User: What chemical problem does this site pose for a binder?

Expert: The target, a winged helix-turn-helix domain-containing protein from Snodgrassella, mixes charged, polar and nonpolar side chains on one surface. A binder has to cover nonpolar patches while compensating polar groups for the water they lose. All structures and outcomes here are computed predictions, with nothing measured experimentally.

User: I start from an 86-residue minibinder.

Target: MPGTSYATQRSFILQRLREHPHSTLELRALGICSPAPRINELRNQGYVIETTRRHEYDSAGVVHSIAVYTLLTNTHKQND

Starting binder: MSDDEVIDFIDEKSYNAKMYLKKKDPKLYRKFKRLVKNFEDNVKKYLKSKKKRRILRKYYRKIKRVSKKNIEKIVKLLIELFKELQ

The two are predicted to dock like this:
């Protein structure tokens, strides 16, 4: 499977998040089947990544909470 | 509930359980780490199978009922899930 190494997946996610925020749905559609653990690993490596929630109703009226990840600049904690 | 919500929930619980075990039970941590990686490598395949999606939803409901403080029961349920998917 392409992109199966954790390091490759983290690099891809960083590349995407430098362009704009992404939801878990978007990252999974791009081939990252388990985005949340990769985000946690990136945070442990010192990247400042914010999680926000987008809420959507399906056709049955059930609300779904979707995580959206935003990369804050990698100099955020070190300098501005 | 969507398949994406179920996977995200399981992924988050698995990561928290893994970090807990790293400190508290290194022998089980090594086994659990392999089970988590196998799960993550096969998520796409599981989501294409009606049977596997039913198993995922079953354990989502079981784990959701467990108190967040009862991490050891969450670990047990996650191991059962991972083995049942195989």
């Amino acid at each position: 499977m392409p992109g199966t190494s954790y390091a490759t997946q983290r690099s891809f996610i960083l590349q995407r998040l430098r362009e704009h925020p992404h939801s878990t749905l978007e990252l999974r559609a791009l081939g990252i089947c388990s985005p949340a653990p990769r985000i946690n690993e990136l945070r442990n490596q010192g990247y400042v990544i914010e999680t926000t929630r987008r809420h959507e109703y399906d056709s049955a009226g059930v609300v779904h909470s979707i995580a959206v990840y935003t990369l804050l600049t990698n100099t955020h904690k070190q300098n501005d | 509930m969507s398949d994406d919500e179920v996977i995200d929930f399981i992924d988050e619980k698995s990561y928290n359980a893994k970090m807990y075990l790293k400190k508290k039970d290194p022998k089980l941590y090594r086994k659990f780490k392999r089970l988590v990686k196998n799960f993550e490598d096969n998520v796409k395949k599981y989501l294409k199978s009606k049977k596997k999606r039913r198993i995922l939803r079953k354990y989502y409901r079981k784990i959701k009922r467990v108190s967040k403080k009862n991490i050891e029961k969450i670990v047990k349920l996650l191991i059962e899930l991972f083995k049942e998917l195989q």

Each trial makes swaps in the baseline, the best design so far. Assume E5N, K37F and E40Q are introduced. Is binding predicted to drop?

Expert: Yes, it's predicted to drop sharply. In the baseline, Glu5 on the binder's first helix hydrogen-bonds to target His64. On its second helix, Lys37 rests against target Tyr6, while Glu40 hydrogen-bonds to that tyrosine and forms a salt bridge with target Arg38. Glutamine lacks the charge for that bridge, but the variant has no reliable pose to show which swap matters.

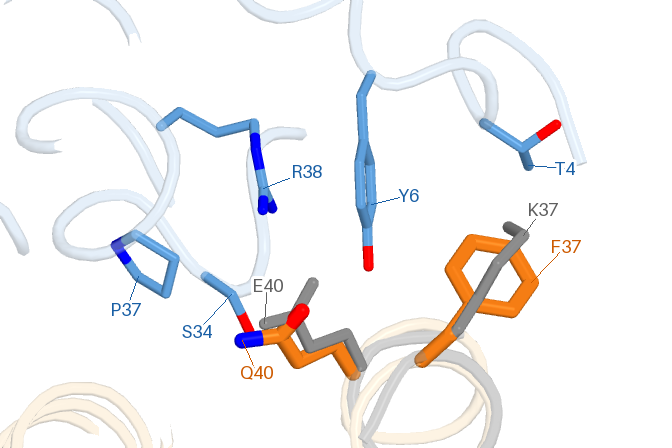
E40Q and K37F overlaid on the earlier pose near target Tyr6 and Arg38, with old side chains gray, new ones orange and target residues blue. Each close-up shows one of several predicted models, with close polar atoms joined by dashes; only those that persist from model to model count as bonds in the text.

User: Would ordering D8G with Y15N give me a better binder?

Expert: No, a much worse one is predicted, with no dependable placement. On the first helix, binder Asp8 hydrogen-bonds to target Thr24 and pairs with Arg28. Binder Tyr15 lies against target Pro37 and Asn40 and hydrogen-bonds to Asn44. Losing both a carboxylate and a ring probably weakens two separate footholds.

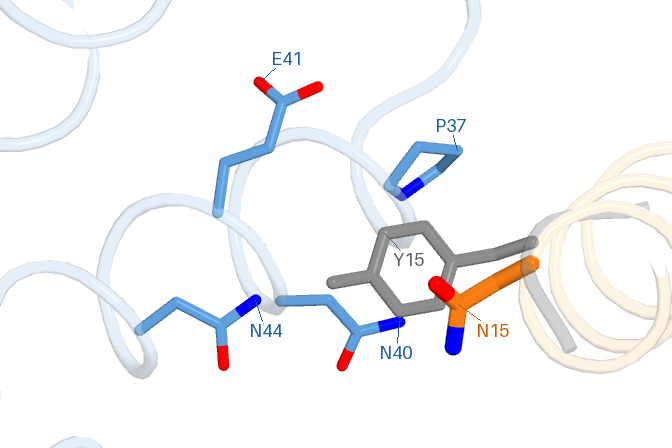
Y15N overlaid on the earlier pose, beside target Pro37, Asn40 and Asn44.

User: Is the D4Y, D11G variant better, worse or the same?

Expert: Far worse, by prediction. Binder Asp4 touches target Leu25 and bridges to Arg28, while binder Asp11 hydrogen-bonds to target Ser34 and sits against Pro37. Both charges go, and glycine may loosen the helix too. No clear binding mode emerges.

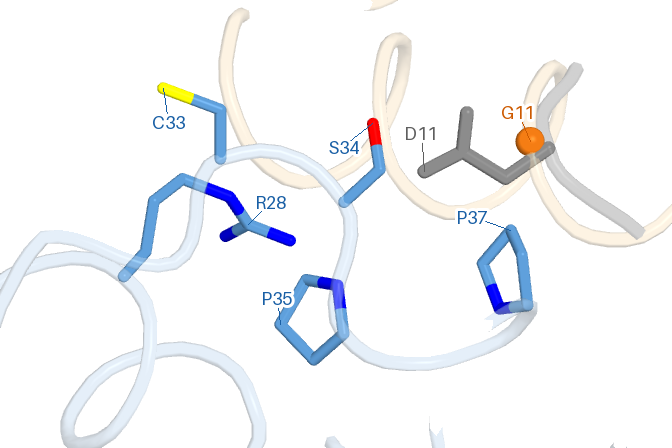
D11G near target Arg28, Ser34 and Pro37.

User: After E5N, I7A and E40K, does it bind more or less avidly?

Expert: Much less avidly, the prediction suggests, and its position is uncertain. Binder Ile7 leans on target Arg28, and Glu5 meets target His64; both are shortened. Lysine at binder position 40 would face target Arg38 with a like charge, a plausible source of repulsion.

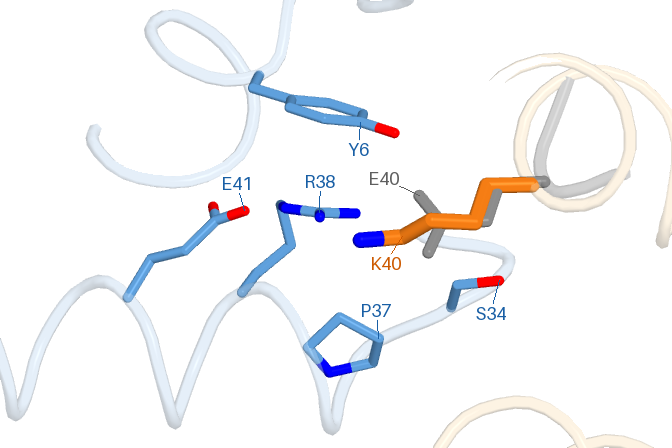
E40K overlaid on the earlier pose, near target Tyr6 and Arg38.

User: Does S2T with E40F and D41K bind less or more avidly than the baseline?

Expert: Far less avidly in the prediction, with no settled arrangement. Binder Ser2 only grazes target His64, and Asp41 has no lasting partner. That points suspicion at E40F, since a phenyl ring cannot reproduce the carboxylate's bonds to target Tyr6 and Arg38.

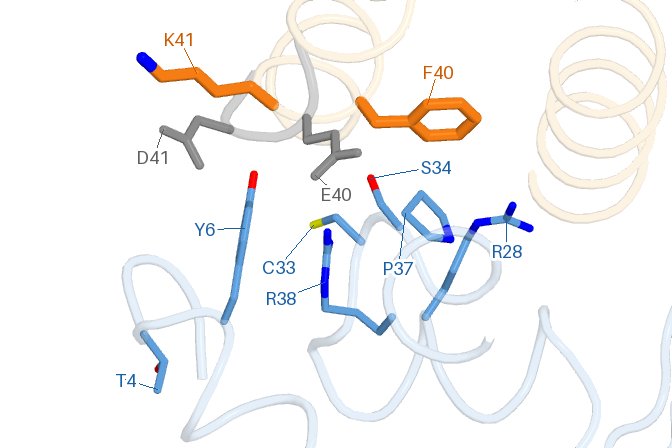
E40F and D41K, with target Tyr6, Ser34 and Arg38.

User: Assume D4F, E40A and K44V go in. Is binding predicted to drop?

Expert: Yes, it's predicted to fall steeply. Nonpolar groups replace binder Asp4 and Glu40, the partners of target Arg28 and Arg38. Binder Lys44 only brushes target Cys33, so the acids seem the likelier loss, though no credible pose supports that inference.

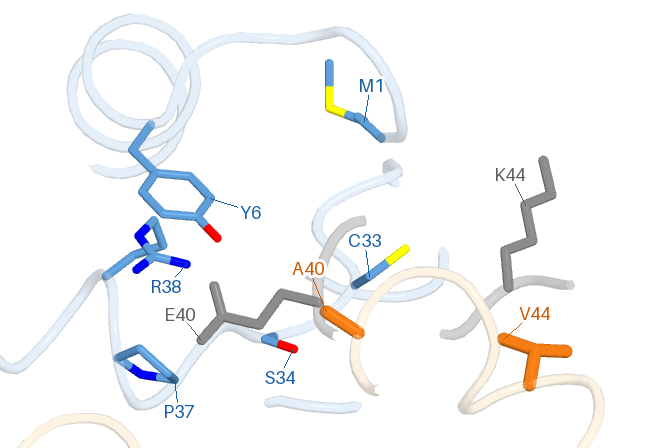
E40A and K44V, with target Tyr6, Cys33 and Arg38.

User: Would D4G, Y15F and E40R give me a better binder?

Expert: No, a far worse one is expected, without a trustworthy pose. Phenylalanine keeps the binder's ring at position 15 but lacks the hydroxyl that meets target Asn44. The larger changes are removing Asp4's charge and putting an arginine opposite target Arg38, so this says little about the hydroxyl.

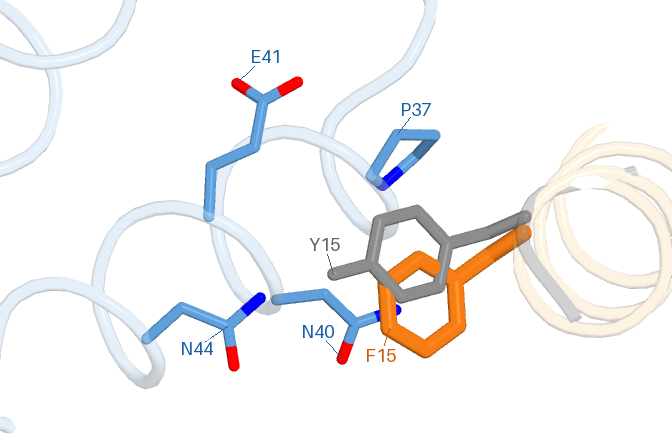
Y15F overlaid on the earlier pose, beside target Pro37 and Asn44.

User: Is the E5D, I7P, E40Q variant better, worse or the same?

Expert: It's predicted to be much worse, and cannot be placed reliably. Aspartate shortens the binder's reach toward target His64, and glutamine again neutralizes the partner of target Arg38. Proline, replacing the isoleucine against target Arg28, lacks a backbone NH and may distort the first helix.

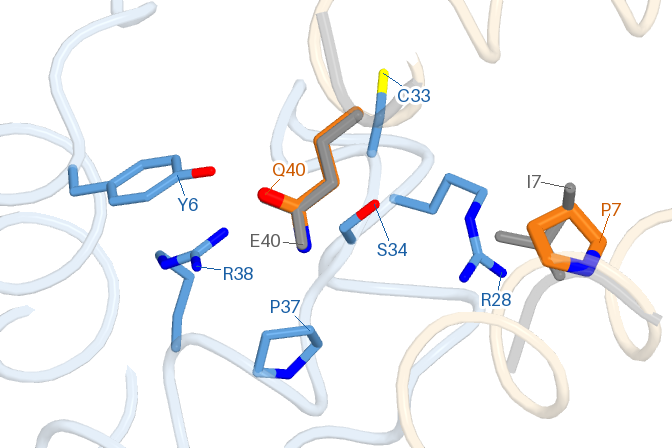
E40Q and I7P overlaid on the earlier pose, near target Tyr6, Arg28 and Arg38.

User: After D4S, D8S and K37Y, is binding more or less avid?

Expert: Much less avid, as modelled, with no definite pose. Serines can hydrogen-bond, but they cannot replace the two binder charges paired with target Arg28. Tyrosine also displaces the lysine beside target Tyr6, so the serines' share is uncertain.

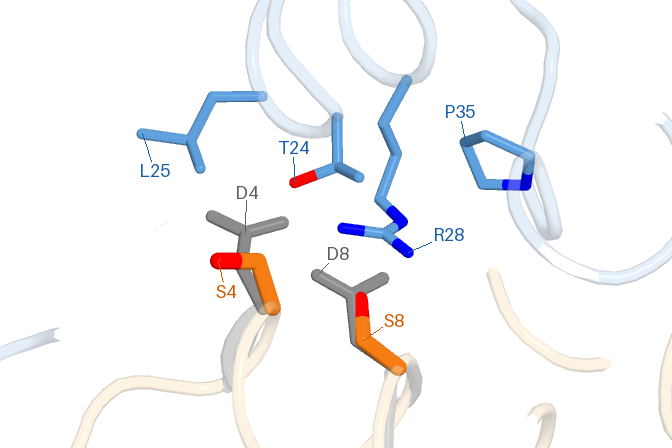
D8S and D4S overlaid on the earlier pose, by target Thr24, Leu25 and Arg28.

User: Does S14A with Y15W and K64R bind less or more avidly than the baseline?

Expert: More avidly, the prediction says. Binder Trp15 keeps tyrosine's contacts with target Pro37 and Asn40 and adds Glu41, while giving up the hydrogen bond to Asn44. The broader ring plausibly covers this helical surface better. Binder positions 14 and 64 make no sustained target contact before or after, although alanine could stabilize the helix. All three swaps enter the baseline.

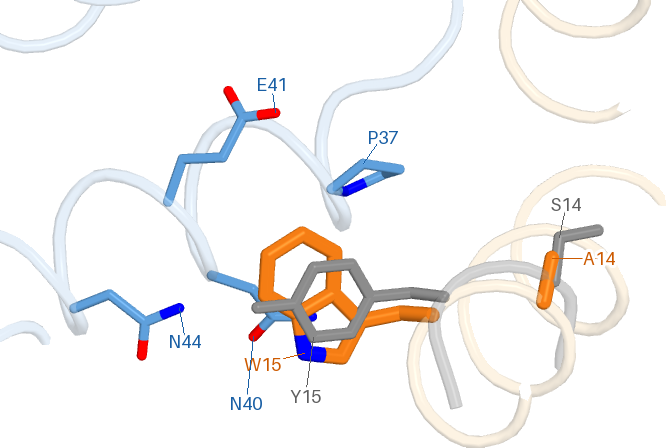
Y15W and S14A, with target Pro37, Asn40, Glu41 and Asn44.

User: Assume S2P and D11P are added. Is binding predicted to drop?

Expert: Yes, a large drop is predicted, leaving the placement unresolved. Binder Ser2 is a loop residue that hardly meets target His64. Asp11, however, sits within the first helix, against target Ser34 and Pro37. Proline there removes the hydrogen bond to Ser34 and could kink the helix.

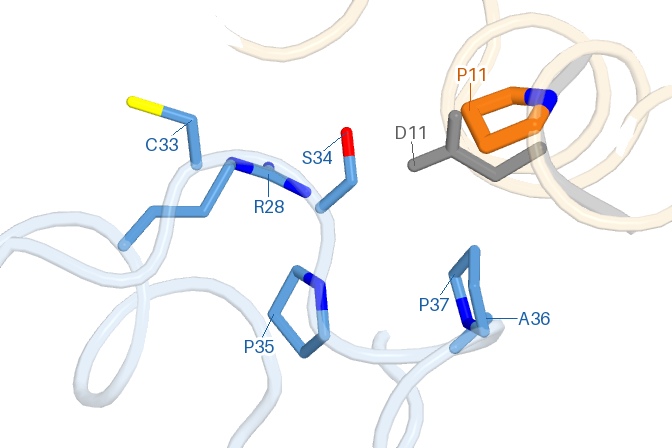
D11P near target Ser34, Pro35 and Pro37.

User: Would ordering E5L with D41S give me a better binder?

Expert: Yes, a better one is predicted. Binder Glu5 hydrogen-bonds to target His64 and the Ser65 backbone. Leucine trades those bonds for packing against target Leu25, His64 and Ile66, a largely nonpolar patch that probably suits it. Ser41 gives up only a faint touch on target Pro2.

The gain comes despite losses elsewhere: binder Asp4 leaves target Leu25, Asp8 loses its bridge to Arg28, and Val43 leaves Cys33. Both swaps carry forward.

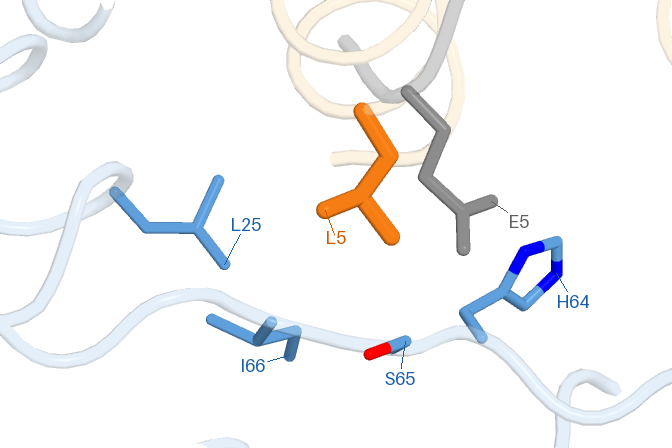
E5L among target Leu25, His64 and Ile66.

User: Is the I7A, Y60N, R64K variant better, worse or the same?

Expert: Better, by prediction. Binder Ala7 only skims target Arg28, where isoleucine sits firmly. That arginine now contacts and bridges to binder Asp8 while losing its bridge to Asp4, and binder Met1 reaches target Glu56. A smaller residue may give the arginine room to settle.

Binder positions 60 and 64, on the third helix, stay clear of the target, so contacts don't explain any part they play. This becomes the baseline, with Lys64 restored. It also shows that I7A, earlier paired with E5N and E40K, can be tolerated.

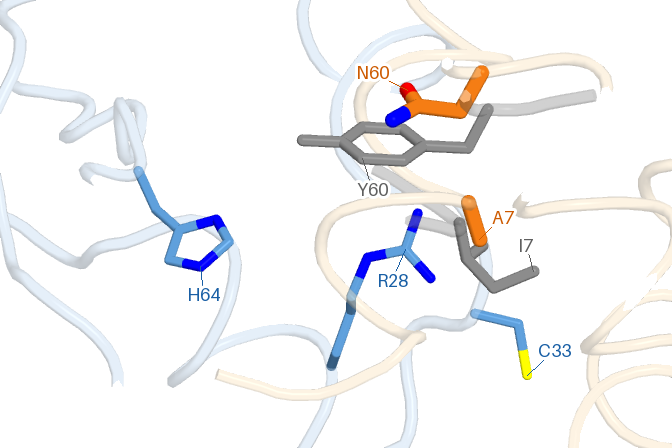
I7A and Y60N, with target Arg28, Cys33 and His64.

User: After L5V and D8N, does it bind more or less avidly?

Expert: Far less avidly, the prediction suggests, with no convincing pose. Valine is shorter than binder Leu5 and less suited to helices, so it may not span target Leu25, His64 and Ile66. Asparagine keeps Asp8's shape but lacks the charge for target Arg28. Either could be responsible.

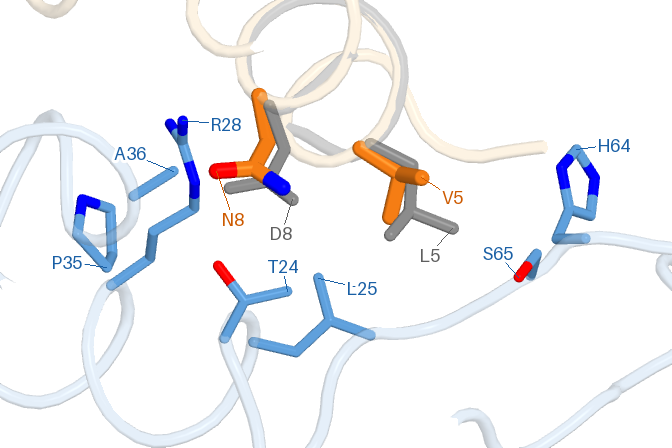
D8N and L5V overlaid on the earlier pose, near target Thr24, Leu25, Arg28 and His64.

User: Does D8W with W15F and E40D bind less or more avidly than the baseline?

Expert: It's predicted to bind much less avidly, with no firm placement. A bulky ring replaces the binder's acid at target Thr24 and Arg28, and a smaller ring faces target Pro37, Asn40 and Glu41. Asp40 keeps its charge but may fall short of target Tyr6 and Arg38. These effects cannot be separated.

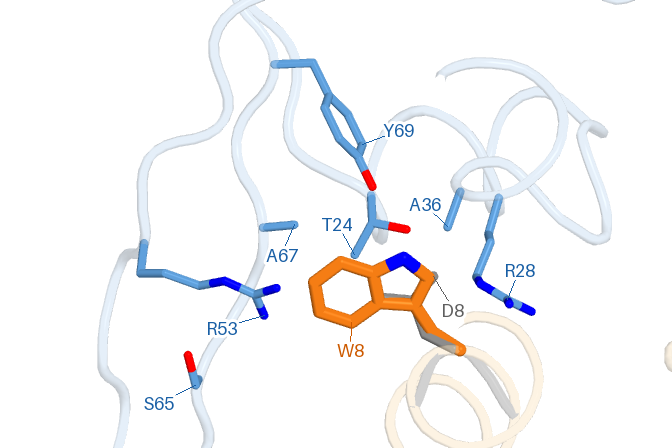
D8W overlaid on the earlier pose, near target Thr24, Arg28 and Arg53.

User: Assume W15Y and K44E are introduced. Is binding predicted to drop?

Expert: Yes, it's predicted to drop a long way, and the binder shifts. Its residue 15 leaves target Pro37, Asn40 and Glu41 and merely grazes Arg28. Its residue 44 moves from target Cys33 to faint contact with His55 and Ser65. Binder Met1, Asp8 and Val43 also lose packing on target Glu56, Arg28 and Cys33, respectively. Tyrosine fits the original pose in the starting design, so the charge reversal may contribute.

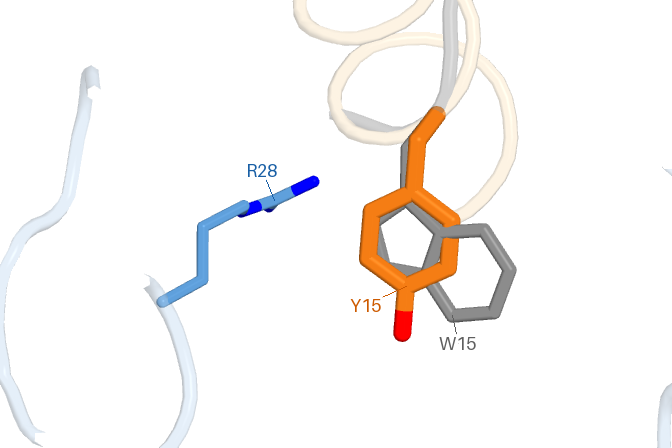
W15Y with target Arg28, the old binder overlaid on the new pose.

User: Which design is best overall?

Expert: The one carrying E5L, I7A, S14A, Y15W, D41S and Y60N. It has a confidently modelled interface and is predicted to bind far better than the start.

Final binder: MSDDLVADFIDEKAWNAKMYLKKKDPKLYRKFKRLVKNFESNVKKYLKSKKKRRILRKYNRKIKRVSKKNIEKIVKLLIELFKELQ

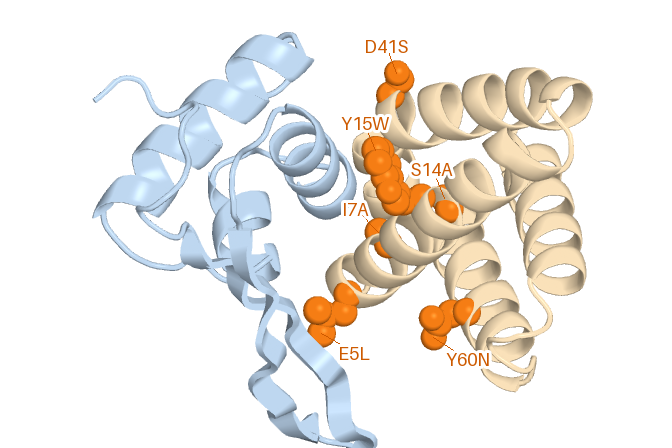
The final complex, with the target pale blue, the binder pale orange and side chains that differ from the start as orange spheres.

User: So what does this target want?

Expert: The predictions favor a carboxylate core flanked by larger nonpolar groups, though no swap is tested alone. Binder Asp8 and Asp11 pair with target Arg28 and hydrogen-bond to Thr24 and Ser34, respectively, with Asp4 packed alongside. Binder Glu40 engages target Tyr6 and Arg38, and Glu12 bridges to target Arg53.

Around them, the favored design puts leucine at position 5 against target Leu25, His64 and Ile66, with Met1 nearby, and tryptophan at 15 over target Pro37, Asn40 and Glu41. A small residue suffices at 7, and binder Val43 and Lys44 cover target Cys33.

The predictions argue against replacing the binder's acids at 4, 8, 11 or 40, since every variant doing so fares far worse. They also discourage proline or glycine within the first helix, shrinking Leu5 or Trp15, and making position 44 acidic.